User: The target is a DUF35 domain-containing protein from Burkholderiaceae.

Target sequence: MIEELRPTPPVQEGDRAFWSCIRGGRLVGQKCRQCGEVRLLPADRCAACLSSEYESVTLSGEGVIVTACRFHRAYFKELVAAVPYTVVLVHLKEGPMLYSNLVNEPGTLPTPGTPVRAVLKPFGDQGGLILFEMQAA

Starting minibinder: GTIEVEDDGPDVDLVFRRAPGDPPVKVRIPVVPHPDDIRPDVALIALRVNLTPVVIDGREWFDAEVVLQAVDWHKPEPEVLFRETYRVPADSQ

Here is the predicted structure of the unmutated complex.
Amino acid sequence: MIEELRPTPPVQEGDRAFWSCIRGGRLVGQKCRQCGEVRLLPADRCAACLSSEYESVTLSGEGVIVTACRFHRAYFKELVAAVPYTVVLVHLKEGPMLYSNLVNEPGTLPTPGTPVRAVLKPFGDQGGLILFEMQAA
Amino acid sequence: GTIEVEDDGPDVDLVFRRAPGDPPVKVRIPVVPHPDDIRPDVALIALRVNLTPVVIDGREWFDAEVVLQAVDWHKPEPEVLFRETYRVPADSQ
């Protein structure tokens, strides 16, 4: 399965709590207290307004596909057995965007606007995965 | 749009559809990053195609900008590994 075969970057100390939440089934972002911008990955300051003040917010995991690309050739040797696999760009309803994979390979590539929900999984000793599954329209 | 990255020997074919039911636009590119050249902190390779319509001598073409990106979740933006523009017929008909 693709989630077992993906390359695993090391968890950095500054994002340990983020990955721990994913392992516990929670997707937690940061909402800037000054401008309200929601970010997924932890940062010391808001990229939009540079405020250091934020609050943690639990994100729904709901979003839509912006674009999808199916690879019939692996760029990582670990993924050769998993081709074809699909990379999606997802726009979470709270604002952040991220690239990831679909949990199950669809027969037909999803079109932009297709609704998805996050599937959160532990990965390795300290990390996690944010994958997506398509939702019925 | 949707993209298929098809394996065809030493190169890859990109098959792009702007909307469901549209004819595909095909672009052939070399396989440029070797897996051993990708840094260990890269979690994923993503690909984008931007099409710009062009009319030359009454014929329709696209300038297809292909951008291959490495996603490192410790950085705010993906790193571009490959960016090239190809002029292709407006559809494969």

Model: Every structure and binding outcome here comes from prediction, not measurement.

User: How does Pro20Ala in the binder affect the favourability of binding?

Model: It is predicted to be essentially unaffected, so the starting design stays. The loop proline rests against target Thr111, while alanine makes no lasting contact, suggesting that this touch is dispensable.

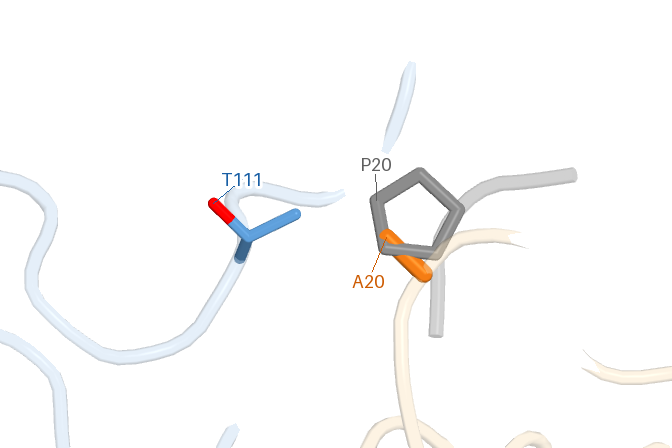
Pro20Ala beside target Thr111, with the old side chain gray, the new one orange and target residues blue. Dashes in these pictures mark polar contacts in a single prediction; the discussion ignores those that don't recur across predictions.

User: Does Glu4Trp gain or lose affinity?

Model: Neither; predicted affinity is about the same, and the substitution is not kept. On the binder's first strand, Glu4 forms a salt bridge with target Arg70 and a hydrogen bond to His72. Tryptophan retains only the packing against target Leu109, and binder Pro20 leaves Thr111. Those polar links appear not to be essential.

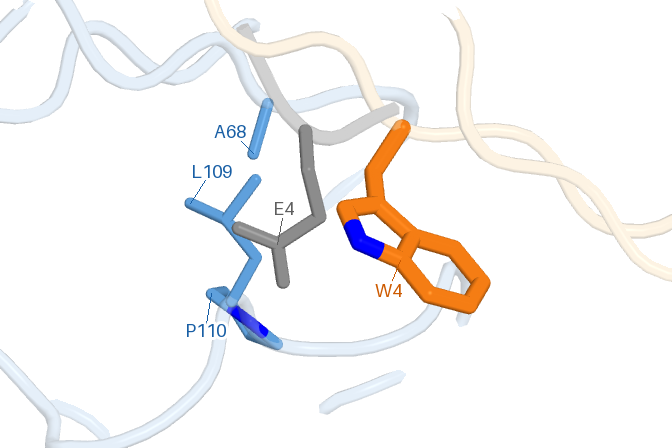
Glu4Trp near target Ala68, Leu109 and Pro110, with the old binder laid onto the new pose.

User: Suppose Gly9Asp were present. Would this be a poorer binder?

Model: Yes, a far poorer one by prediction. The loop glycine's backbone hydrogen-bonds to target Arg73, and the variant cannot be placed reliably. The loop may need a shape that glycine adopts more easily than aspartate.

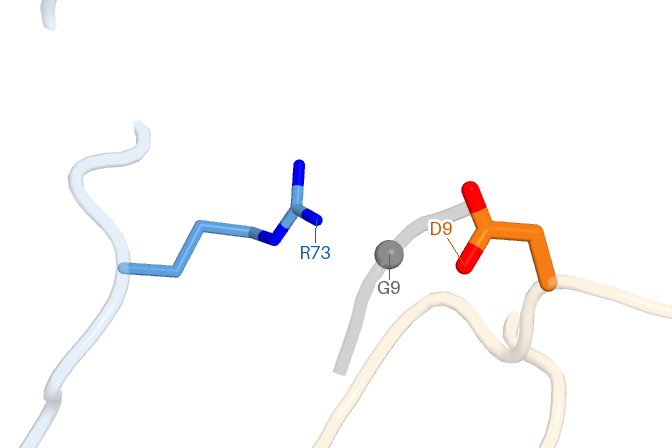
Gly9Asp laid onto the earlier pose, beside target Arg73.

User: What does Thr2Asn do to the favourability of binding?

Model: It goes down in the model. Thr2, on the binder's first strand, lies against target Leu109, whereas the variant's placement is uncertain. Threonine's branched, partly nonpolar side chain probably suits both the strand and the leucine better.

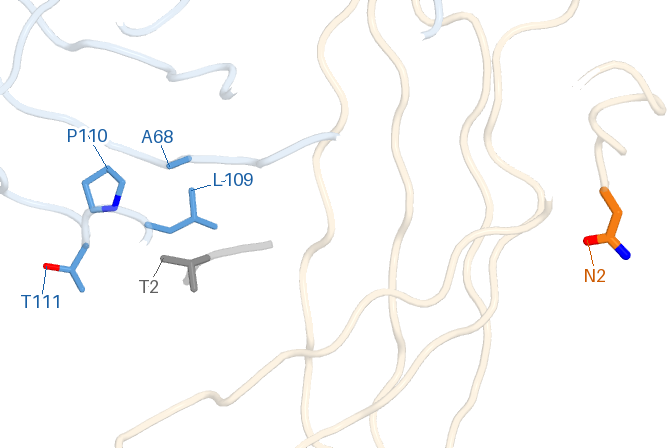
Thr2Asn laid onto the earlier pose, near target Ala68, Leu109, Pro110 and Thr111.

User: Is affinity gained or lost with Asp41Glu?

Model: The variant loses predicted affinity. This binder loop aspartate has no stable target contact, and no trustworthy pose emerges with glutamate, so the contacts do not explain the loss.

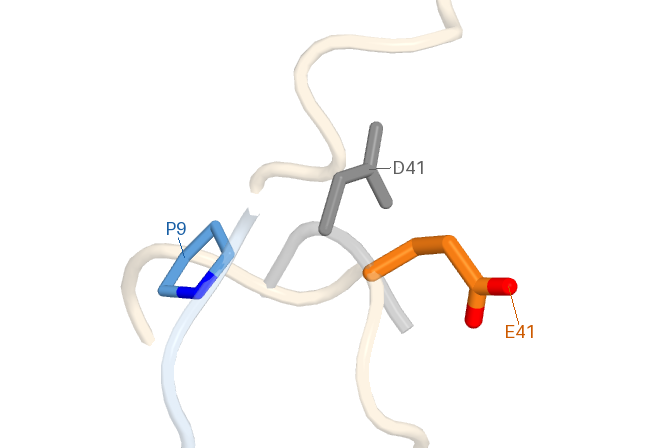
Asp41Glu laid onto the earlier pose, near target Pro9.

User: Would Glu4Asp make a poorer binder?

Model: No, it is expected to be about as good, and the starting design still stands. The shorter acid keeps the salt bridge to target Arg70 and the hydrogen bond to His72, trading its packing against Leu109 for packing against His72.

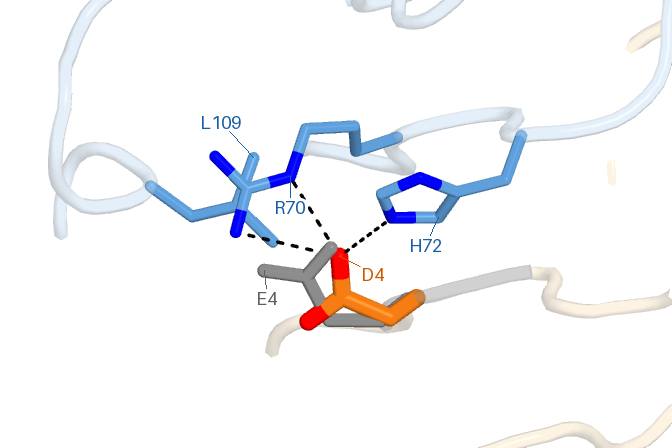
Glu4Asp with target Arg70, His72 and Leu109.

User: How does binding favourability respond to Gln69Leu?

Model: It rises greatly in the prediction, making this the best design so far. On the binder's fifth strand, glutamine only grazes target Tyr99, while leucine settles against it. A nonpolar side chain likely covers the aromatic ring better than an amide does. Binder Leu47 meanwhile loosens from target Cys69.

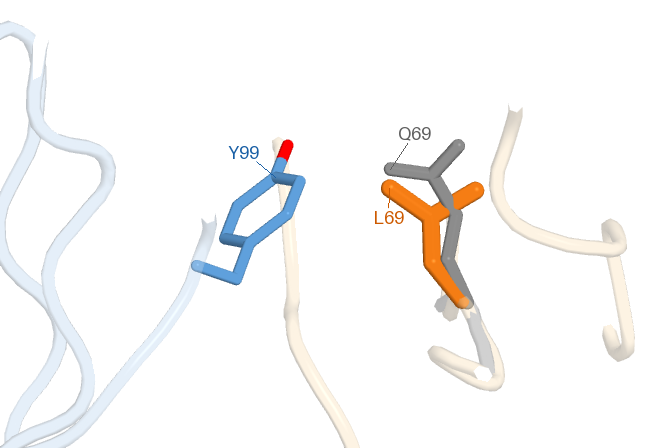
Gln69Leu beside target Tyr99.

User: Against that design, does Ala46Leu gain or lose affinity?

Model: It loses a great deal of predicted affinity, so alanine stays. Ala46, on the binder's fourth strand, sits against target Tyr99. Leucine also reaches Val87, but the pose shifts: binder Gly9 and Val31 lose target Arg73, and binder Ala43 loses target Pro9. There seems to be too little room for the larger side chain.

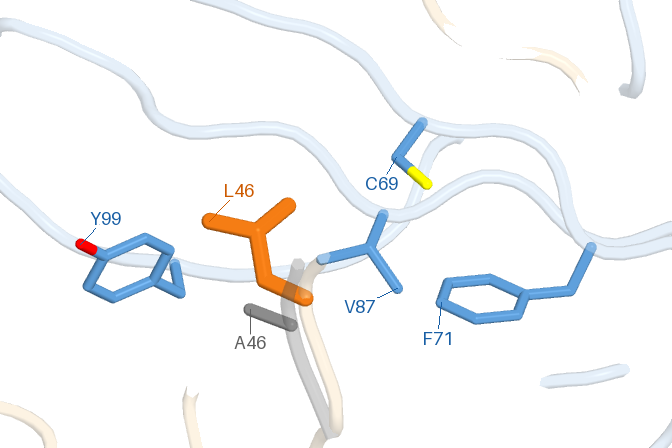
Ala46Leu among target Cys69, Phe71, Val87 and Tyr99.

User: With Asp7Leu, would the binder be poorer?

Model: Yes, much poorer in the model. Asp7, on the binder's first strand, lies against target Arg73 and forms a salt bridge with it. The variant has no dependable pose, plausibly because leucine cannot pair with that positive charge.

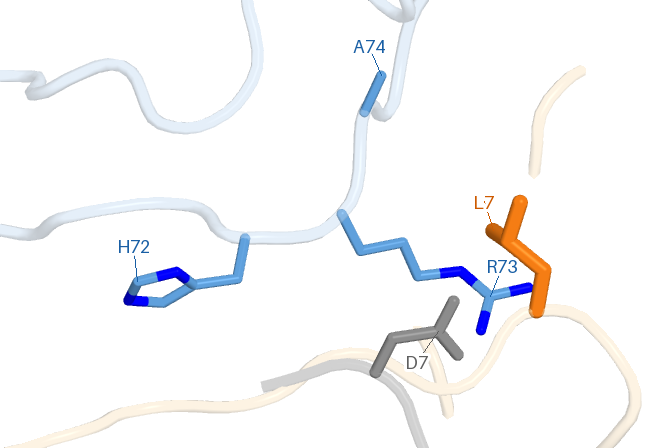
Asp7Leu laid onto the earlier pose, near target His72, Arg73 and Ala74.

User: How is the favourability of binding affected by Trp73Tyr?

Model: It is predicted to go up, and the substitution is carried forward. In this binder loop, tryptophan contacts target Arg6, Trp19 and Ile130. Tyrosine keeps Trp19, exchanges the others for Leu41 and Leu98, and hydrogen-bonds to the backbone of target Tyr99. Combining ring packing with a polar anchor may explain the gain.

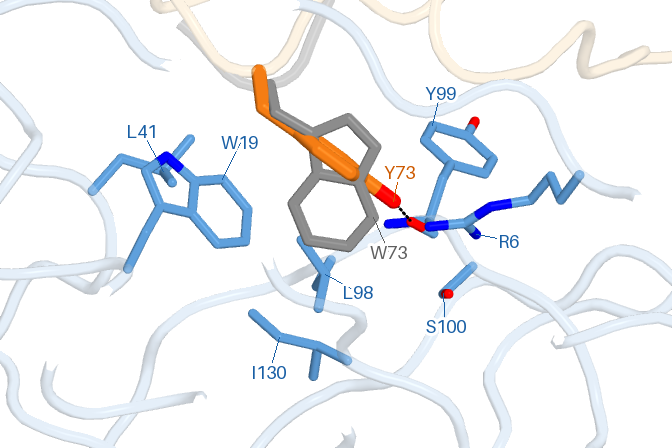
Trp73Tyr among target Arg6, Trp19, Leu41, Leu98, Tyr99 and Ile130.

User: Does Val32Tyr gain or lose affinity against the best design so far?

Model: Neither; computed affinity is roughly conserved, and valine stays. Either residue in this binder loop hydrogen-bonds to target Tyr75 through its backbone, so the side chain probably matters little.

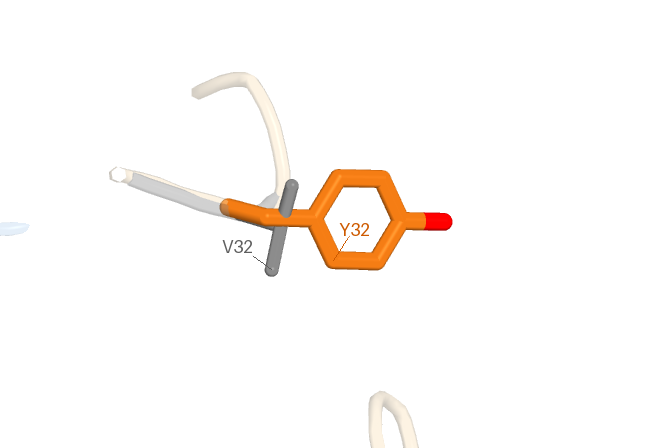
Val32Tyr, with no target residue close enough to be drawn.

User: Suppose this round brings Pro33Met. Is the binder poorer?

Model: No, it is modelled as about equally good, and proline stays. Methionine gives up the loop proline's contact with target Tyr75, and binder Asp11 loses its backbone hydrogen bond to target Arg73. Neither contact seems decisive.

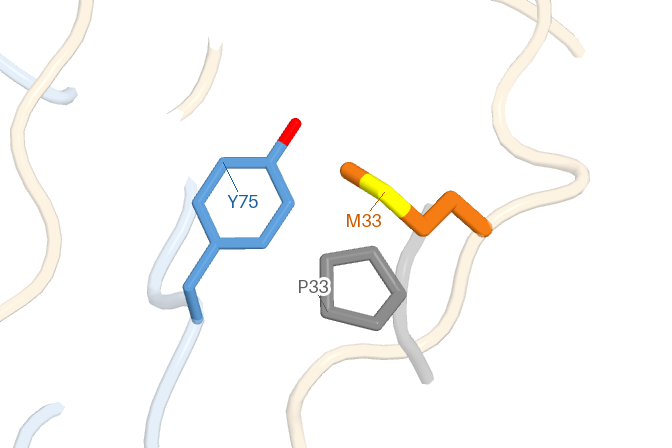
Pro33Met near target Tyr75.

User: What happens to the favourability of binding with Leu47Ala?

Model: It goes up in the model, giving a new best design so far. On the binder's fourth strand, both residues merely brush target Cys69 and Phe71. Elsewhere, binder Val31 leaves target Arg73 and binder Leu68 leaves target Tyr75. Less bulk might let the strand settle, but the contacts do not explain the gain.

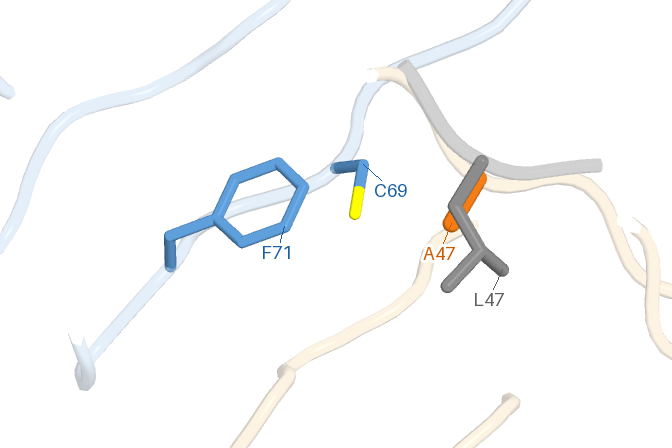
Leu47Ala near target Cys69 and Phe71.

User: Does the His74Asn variant gain or lose affinity?

Model: Neither; expected affinity holds about level, and histidine stays. In this binder loop, histidine leans on target Gln12 and hydrogen-bonds to Asp15. Asparagine keeps only the Gln12 contact, and binder Ala43 parts from target Pro9, apparently at little cost.

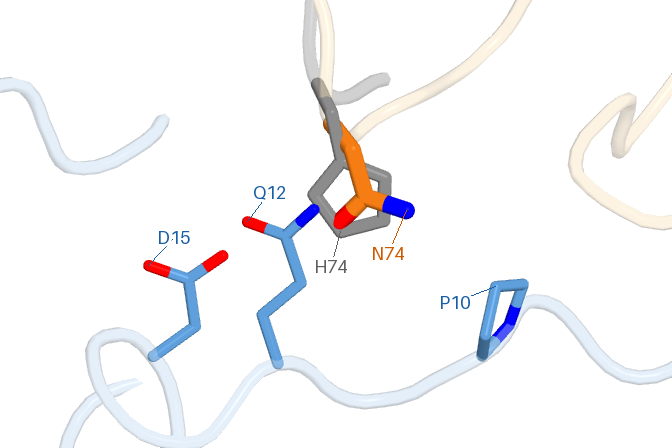
His74Asn near target Pro10, Gln12 and Asp15.

User: Would Ile3Val leave the binder poorer?

Model: No, it is predicted to do about as well, and isoleucine stays. On the binder's first strand, both residues form backbone hydrogen bonds with target Ala68 and Arg70 and touch Cys69. Both are branched residues that favor strands, which likely preserves the pairing.

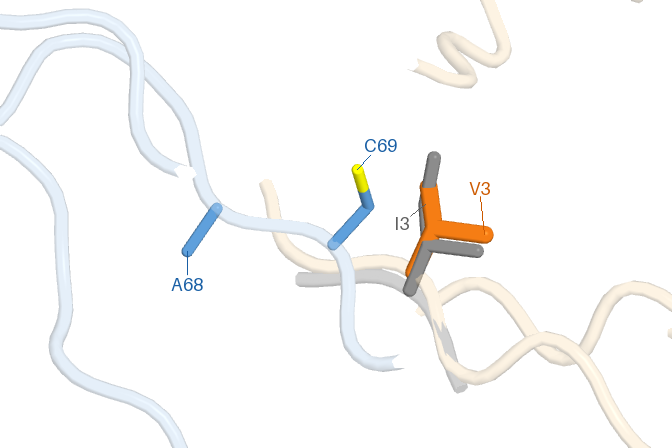
Ile3Val beside target Ala68 and Cys69.

User: How does His74Gly affect the favourability of binding?

Model: It is essentially unaffected in the prediction, so the substitution is not kept. Glycine loses the contacts with both target Gln12 and Asp15. Together with the asparagine round, this suggests that the histidine side chain contributes little.

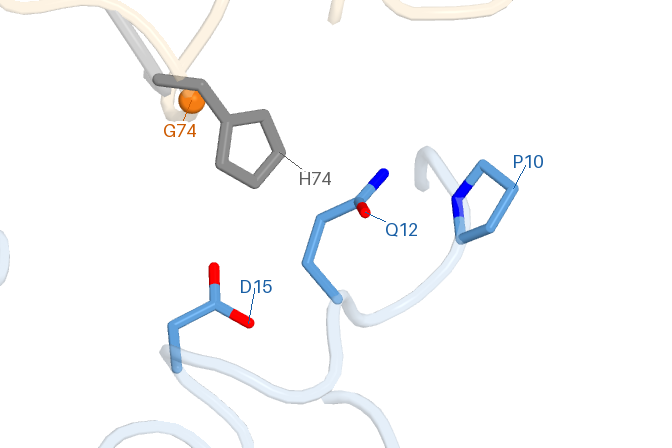
His74Gly near target Pro10, Gln12 and Asp15.

User: Which design is best overall?

Model: The one carrying Leu47Ala+Gln69Leu+Trp73Tyr, which is predicted to bind far better than the start and has a confidently modelled interface.

Final sequence: GTIEVEDDGPDVDLVFRRAPGDPPVKVRIPVVPHPDDIRPDVALIAARVNLTPVVIDGREWFDAEVVLLAVDYHKPEPEVLFRETYRVPADSQ

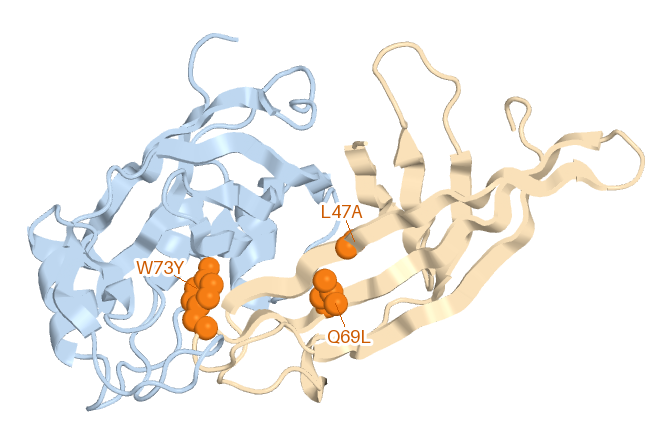
The final complex, with the target pale blue, the binder pale orange and the side chains of Leu47Ala+Gln69Leu+Trp73Tyr as orange spheres.

User: What does this target want from a binder?

Model: The predictions favor a strand that pairs with the backbone of target Ala68, Arg70 and His72 through binder Ile3 and Val5, with threonine at position 2 against target Leu109. Beside target Arg73, they favor an acid at binder position 7 and glycine at 9.

They also favor nonpolar cover for target Tyr99, from a small alanine at binder position 46 and leucine at 69, alongside the untested Val71. Tyrosine at 73 adds packing and a hydrogen bond to the target backbone, and alanine is preferred to leucine at 47.

Binder positions 3, 4, 20, 32, 33 and 74 tolerate the substitutions tried. The predictions argue against bulk at 46, leucine in place of the acid at 7, aspartate at 9, asparagine at 2 and, for unclear reasons, glutamate at 41.